# Minibinder variants against penicillinase repressor

The target was penicillinase repressor, a bacterial protein that controls β-lactamase expression. Its site was a helical surface with both nonpolar and charged side chains.

Target sequence: MVCGKLEIDILNSFWNLIEENEDRDISIQDIVDDLSANGIDRAYTTIKTVMDRLTVKSILVRYKVGKKFFYKATMNRREMALDAVQSVAEQFFNGSHIEMMKFIEHECQHLLV

Starting minibinder, 74 residues: SEQDHLQQAFQILGRLLERAKAAGASRALIEAIKVLLEIAIKLAPEPLYYIKDGKRYRLDDNGNFVFVGDAPSQ

In silico complex, binder last:
């Protein structure tokens, strides 16, 4: 599954906010404010639409505290990276991490220069 | 041998990590490269080292390269 630019920006915002305070409840407005503070200005409704889409994909979970809705990322940055790497191995290398490493060796030699 | 292939892949990935950090790559990309480095370590029967400027480095638990000695003169 491919995440678009804004989806990644939203996830990075989640991970950054949680690293500051692990147990905070995170609302749509919190994400809007954090993105804006980092130069990414998007309308509340745009951010809500993307966050609800990420919830349908089970990348976020929505929950209620009192009468307000909050969101939580289901994976941290490293867990998502690991899942992505495993998916590449499964889709393109028949589950073989060795073949994936050989591919890197053969195709990325130019990085040694 | 599999060790030789993994050592070469590890060297390439170490260079990629350095270039990605210097270019200000996203933290998500940095983590993906670290995952690949760790997979190579788990697959290799012998320790893997990153070689730079005649020096050897190992990858620590935080994903940082730590100097462990001079590289063999070969």
């Amino acid at each position: 599954m491919v995440c678009g630019k804004l989806e990644i920006d939203i996830l990075n915002s989640f991970w950054n906010l949680i690293e500051e305070n692990e147990d905070r409840d995170i609302s749509i407005q919190d994400i809007v404010d954090d993105l804006s503070a980092n130069g990414i200005d998007r309308a509340y409704t745009t951010i809500k639409t993307v966050m609800d889409r990420l919830t349908v994909k089970s990348i976020l979970v929505r929950y209620k505290v009192g009468k307000k809705f909050f969101y939580k990322a289901t994976m941290n940055r490293r867990e998502m990276a690991l899942d992505a790497v495993q998916s590449v191995a499964e889709q393109f290398f028949n589950g073989s991490h060795i073949e994936m490493m050989k591919f890197i060796e053969h195709e990325c030699q130019h990085l040694l220069v | 041998s599999e060790q030789d292939h993994l050592q070469q892949a590890f060297q390439i990935l170490g260079r990629l990590l350095e270039r990605a950090k210097a270019a200000g790559a996203s933290r998500a990309l940095i983590e993906a490269i670290k995952v690949l480095l760790e997979i190579a370590i788990k697959l290799a029967p012998e320790p893997l080292y990153y070689i730079k400027d005649g020096k050897r480095y190992r990858l620590d638990d935080n994903g940082n390269f730590v100097f462990v000695g001079d590289a063999p003169s070969q």

All structures and binding changes were computed, and none was measured at the bench. Each candidate carried mutations in the binder and was compared with its parent, the working design, meaning the best so far.

## Helix 1 and the first half of helix 2

The first candidate changed glutamine 8 to arginine and arginine 27 to lysine. In predicted binding, it was improved. The start had no reliable placement on the target, but now Arg8, in helix 1, formed a salt bridge with target Glu105 and lay against target Leu112. Lys27, in helix 2, paired with target Glu19 while resting on the like-charged target Arg77. The new charge at position 8 was the likelier cause, though neither mutation was made alone. This became the working design.

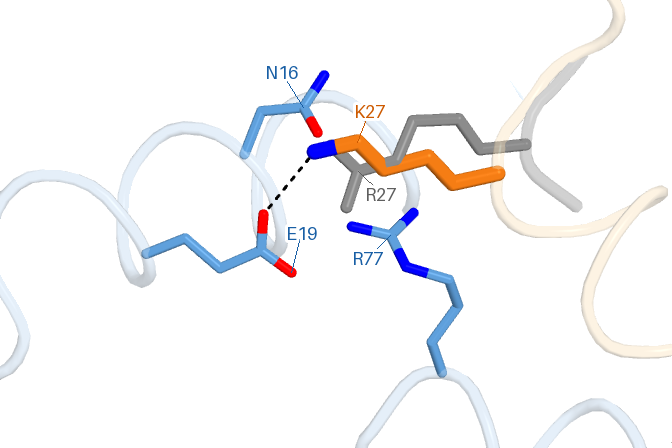
Arginine 27 to lysine, with the old side chain gray, the new one orange, and target Asn16, Glu19 and Arg77 blue. These views use one predicted model apiece and draw its polar contacts as dashes; the text goes by what most predictions agree on, which may be fewer bonds.

Changing glutamine 11 to valine, lysine 27 to asparagine and valine 35 to tryptophan made predicted binding far weaker. Gln11 had touched target Leu112, Lys27 had paired with target Glu19, and Val35 had sat against target Leu82 and Val85. The candidate could not be placed with confidence, perhaps through lost charge at 27 or crowding at 35, and was dropped.

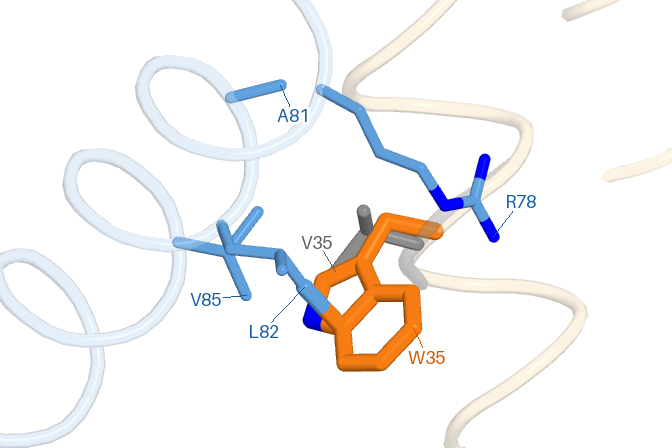
Valine 35 to tryptophan, beside target Arg78, Ala81, Leu82 and Val85.

With alanine 9 to arginine, glutamine 11 to phenylalanine and lysine 27 to serine included, the binder was expected to fall far short of the working design. No dependable pose remained. Ala9 had rested on target Met101, a nonpolar neighbor probably ill suited to arginine, and serine could not keep the salt bridge to target Glu19. None of the mutations was kept.

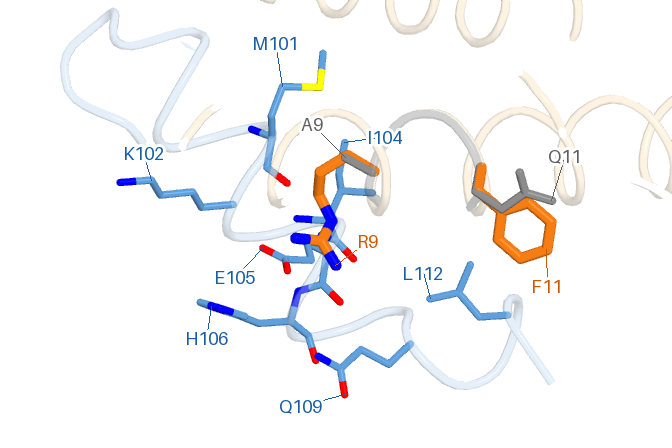
Alanine 9 to arginine and glutamine 11 to phenylalanine, laid onto the earlier pose near target Met101, Glu105 and Leu112.

For alanine 28 to leucine, the direction of predicted binding was sharply upward. Ala28, in helix 2, had only grazed target Asn12, Trp15 and Arg77. Leucine settled against target Ile8, Trp15, Arg77, Met80 and Ala81, apparently filling a largely hydrophobic pocket. That seemed to outweigh the loss of a salt bridge between binder Glu31 and target Arg78. Leu28 joined the working design.

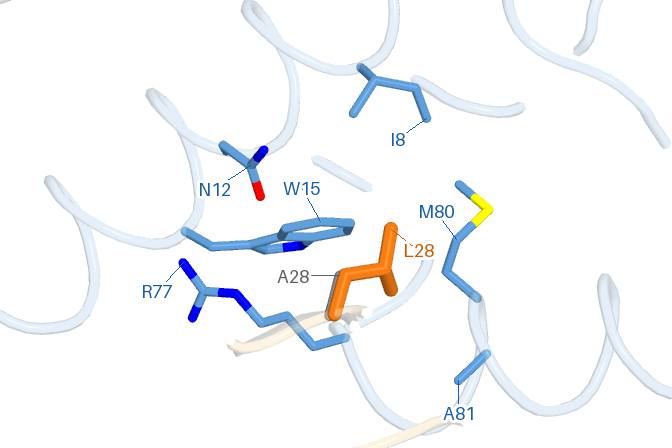
Alanine 28 to leucine, among target Ile8, Trp15, Arg77, Met80 and Ala81.

With arginine 15 to phenylalanine and glutamate 31 to lysine, the modelled binder appeared to hold the target far less tightly. In helix 1, Phe15 packed against target Leu111, which arginine had only brushed. Glu31 had lain against target Arg77 and Arg78, whereas Lys31 scarcely reached target Arg77 and Ala81. Repulsion from the arginines was a plausible cause, and the pair was set aside.

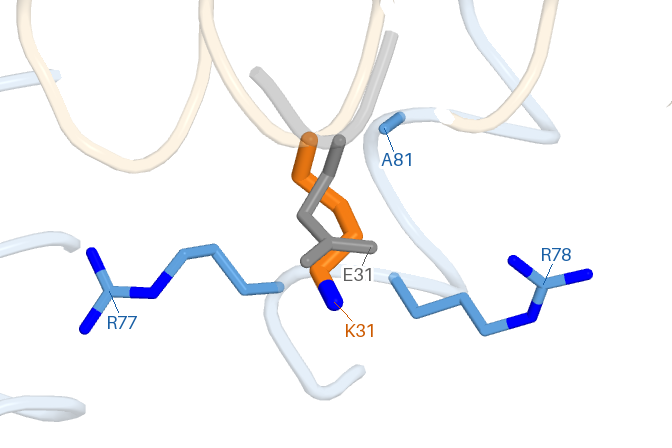
Glutamate 31 to lysine, near target Arg77, Arg78 and Ala81.

As far as predicted binding went, alanine 9 to methionine with leucine 28 to asparagine was strongly detrimental. The placement became uncertain. Asparagine offered a polar amide to the pocket around target Trp15 and Met80, while methionine added bulk where Ala9 had met target Met101. Either could have been responsible, and neither was retained.

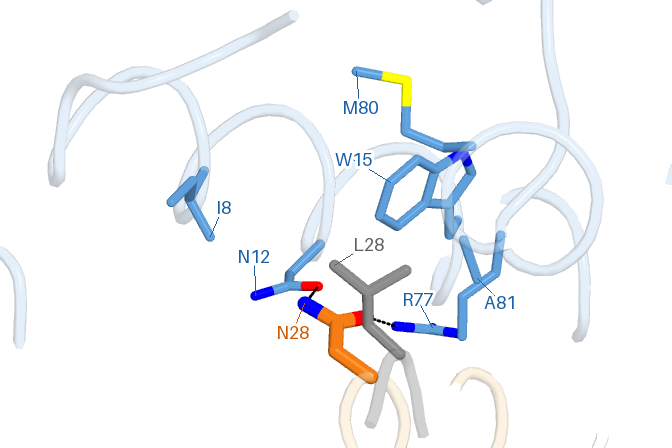
Leucine 28 to asparagine, among target Trp15, Arg77, Met80 and Ala81.

## Around target Met101 and Glu105

The alanine 40 to tryptophan candidate was severely impaired in computed binding. Ala40, late in helix 2, had sat against target Met101, and with tryptophan no convincing complex emerged. A gap that a methyl group could span probably had no room for an indole ring. Alanine stayed.

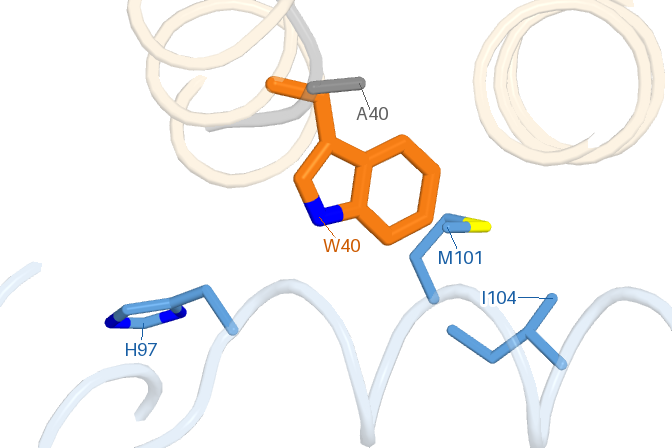
Alanine 40 to tryptophan, beside target His97, Met101 and Ile104.

Together, glutamate 2 to methionine, arginine 8 to glutamine and alanine 9 to tyrosine made predicted binding much weaker. These helix 1 positions had contacted target Ile98, Glu105 and Met101, respectively, and the binder now lacked a well-defined position. Removing the Arg8 salt bridge and forcing a ring into position 9 were both credible causes. The candidate was discarded.

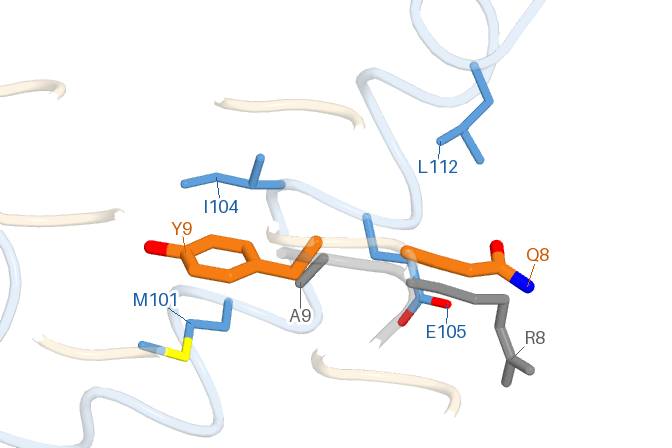
Alanine 9 to tyrosine and arginine 8 to glutamine, near target Met101, Ile104, Glu105 and Leu112.

As long as it carried histidine 5 to arginine and arginine 15 to alanine, the binder was expected to trail the working design badly. His5, in helix 1, had hydrogen-bonded to target Glu105. Arg5 still touched that residue but lost the bond and brought positive charge near target Lys102. Ala15 made no lasting contact, and binder Glu2 and Leu6 came away from target Ile98, suggesting a disturbance at the start of the helix. Both mutations were rejected.

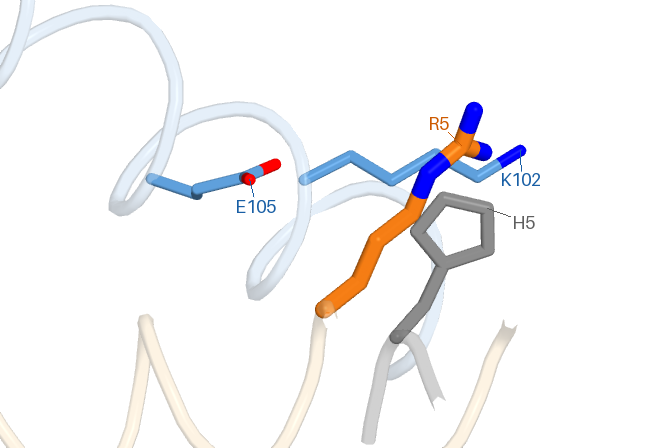
Histidine 5 to arginine, beside target Lys102 and Glu105.

## The loop and its flanking helices

For arginine 15 to methionine, serine 26 to aspartate and lysine 27 to arginine, predicted binding moved upward. Met15 turned a glancing contact with target Leu111 into nonpolar packing. In the loop, Asp26 hydrogen-bonded to target Asn12, where serine had lacked a steady partner. Arg27 kept lysine's contacts, including the bridge to target Glu19, so the gain more plausibly came from position 15 or 26. All three entered the working design.

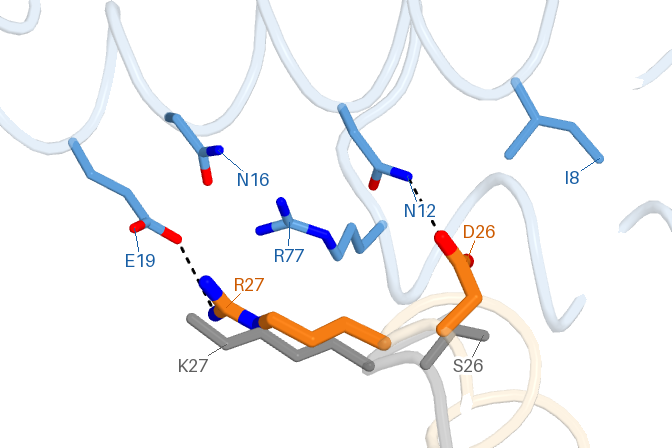
Lysine 27 to arginine and serine 26 to aspartate, near target Asn12, Glu19 and Arg77.

With leucine 43 to tryptophan, the binder was predicted to bind far less tightly. Leu43, in helix 2, had leaned on target His97 and Ile98. Tryptophan kept both contacts and added a hydrogen bond to that histidine, while binder Glu2 lost touch with target Ile98. The contacts did not explain so large a drop. Leucine was retained.

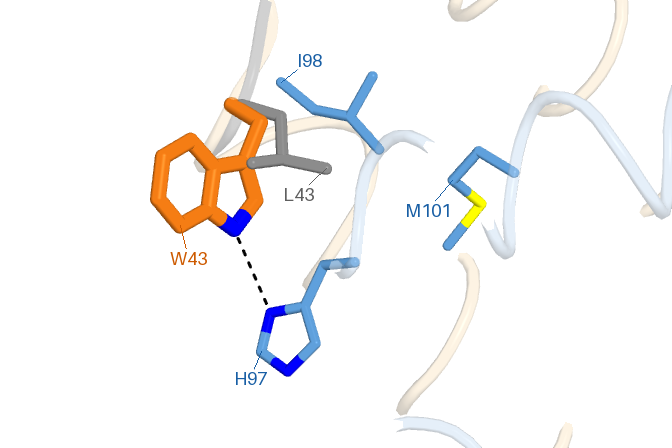
Leucine 43 to tryptophan, beside target His97, Ile98 and Met101.

For computed binding, arginine 8 to methionine was highly detrimental. Methionine still lay against target Glu105 and Leu112 but could not form the salt bridge. Binder Met15 gained contact with target Leu112, evidently too little to compensate. This single mutation suggested that position 8 needed charge as well as length, and Arg8 stayed.

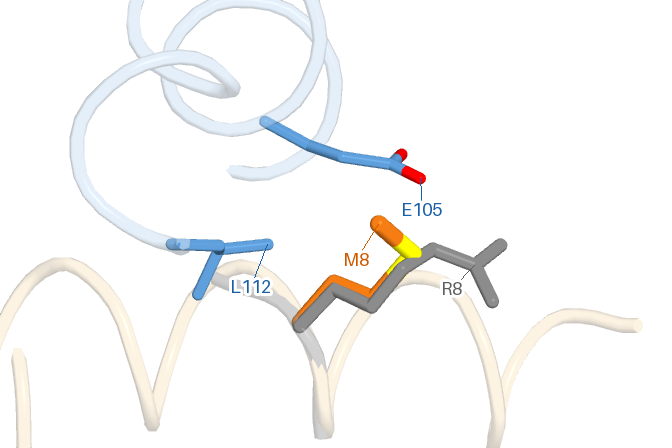
Arginine 8 to methionine, beside target Glu105 and Leu112.

## The nonpolar face of the helices

The candidate with leucine 28 to isoleucine and valine 35 to glutamate was greatly impaired in predicted binding. It had no trustworthy pose. Glutamate put a charge where Val35 had met target Ala81, Leu82 and Val85, probably at a high cost in shed water. Isoleucine, which branches nearer the backbone, may also have fitted poorly beside target Trp15. Neither went forward.

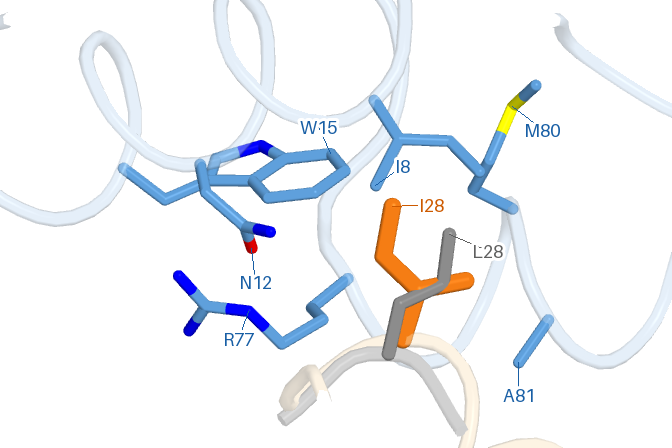
Leucine 28 to isoleucine, among target Trp15, Arg77, Met80 and Ala81.

Changing leucine 6 to methionine, valine 35 to methionine and leucine 43 to valine made modelled binding far weaker. Met6 kept target Met101 but lost target Ile98. Met35 traded target Ala81 and Val85 for target Arg78, and the shorter Val43 no longer reached target His97. All remained nonpolar, so shape seemed to matter too. The working design was unchanged.

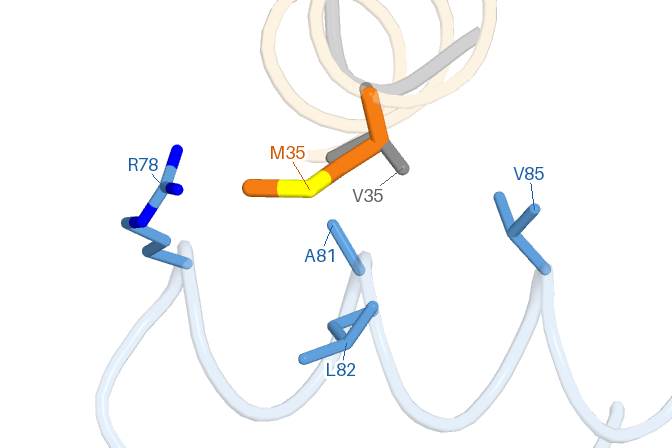
Valine 35 to methionine, beside target Arg78, Ala81, Leu82 and Val85.

Carrying leucine 13 to phenylalanine and isoleucine 39 to arginine, the binder was expected to underperform the working design. Phe13, in helix 1, still met target Met101 and Ile104, and Arg39, in helix 2, still met target His97 and Met101. However, binder Ala9 lost target Met101, and binder Leu36 lost target Met100 and Met101. The larger side chains may have propped their neighbors off the surface. Both were dropped.

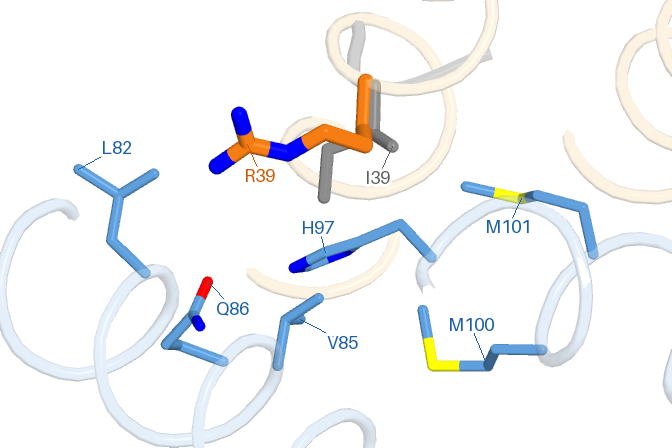
Isoleucine 39 to arginine, near target Val85, His97, Met100 and Met101.

## Beside target Asn12 and Glu19

For aspartate 26 to alanine with arginine 27 to leucine, predicted binding moved downward. Ala26 merely brushed target Asn12, without the hydrogen bond. Leu27 stayed against target Arg77 but gave up the salt bridge to target Glu19. Relief from the nearby like charge apparently did not repay those losses, and the pair was not adopted.

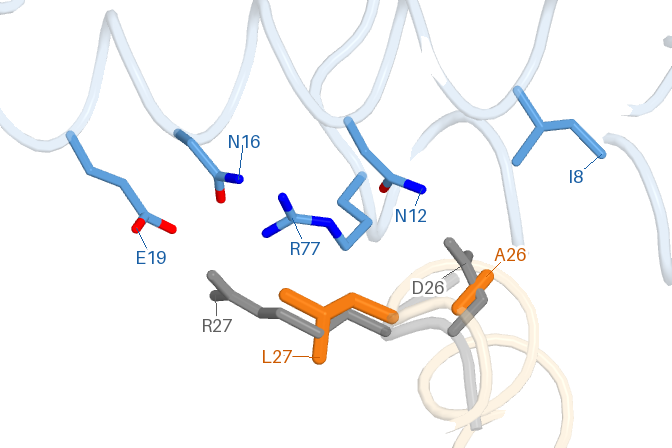
Arginine 27 to leucine and aspartate 26 to alanine, near target Asn12, Glu19 and Arg77.

## The whole interface

The best design differed from the start by Arg8, Met15, Asp26 and Leu28, with position 27 back at arginine. It had a confidently modelled interface and ranked far above the start in predicted binding.

Final sequence: SEQDHLQRAFQILGMLLERAKAAGADRLLIEAIKVLLEIAIKLAPEPLYYIKDGKRYRLDDNGNFVFVGDAPSQ

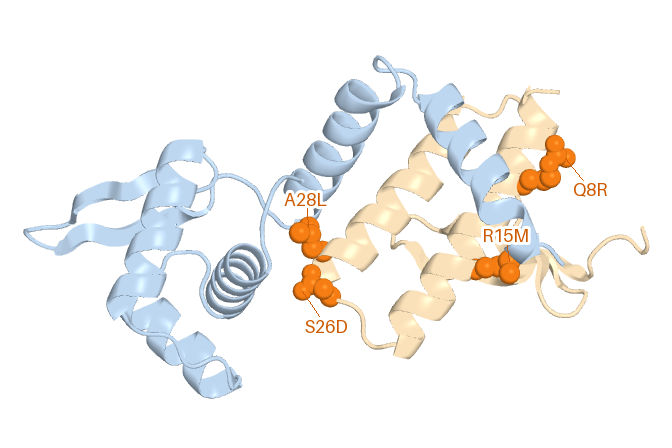
The final complex, with the target pale blue, the binder pale orange and side chains that differ from the start as orange spheres.

The predictions favored a closely fitted nonpolar center. Binder Leu28, beside target Trp15 and Met80, had the clearest support. Single mutations also favored small Ala40 against target Met101 and medium-sized Leu43 against target His97 and Ile98. Binder Leu6, Ala9, Leu13, Met15, Val35 and Ile39 extended this face, though they were varied only in combination.

Around that center, the predictions favored matched polar partners, above all a positive Arg8 for target Glu105. Combined mutations also pointed to His5 for the same glutamate, Asp26 for target Asn12, and lysine or arginine at 27 for target Glu19. The predictions argued against tryptophan at binder position 40 or 43 and against neutralizing position 8. Less directly, they disfavored bulk at 9, a polar side chain at 28, positive charge at 5 or 31, and a charged or larger side chain at 35 or 39.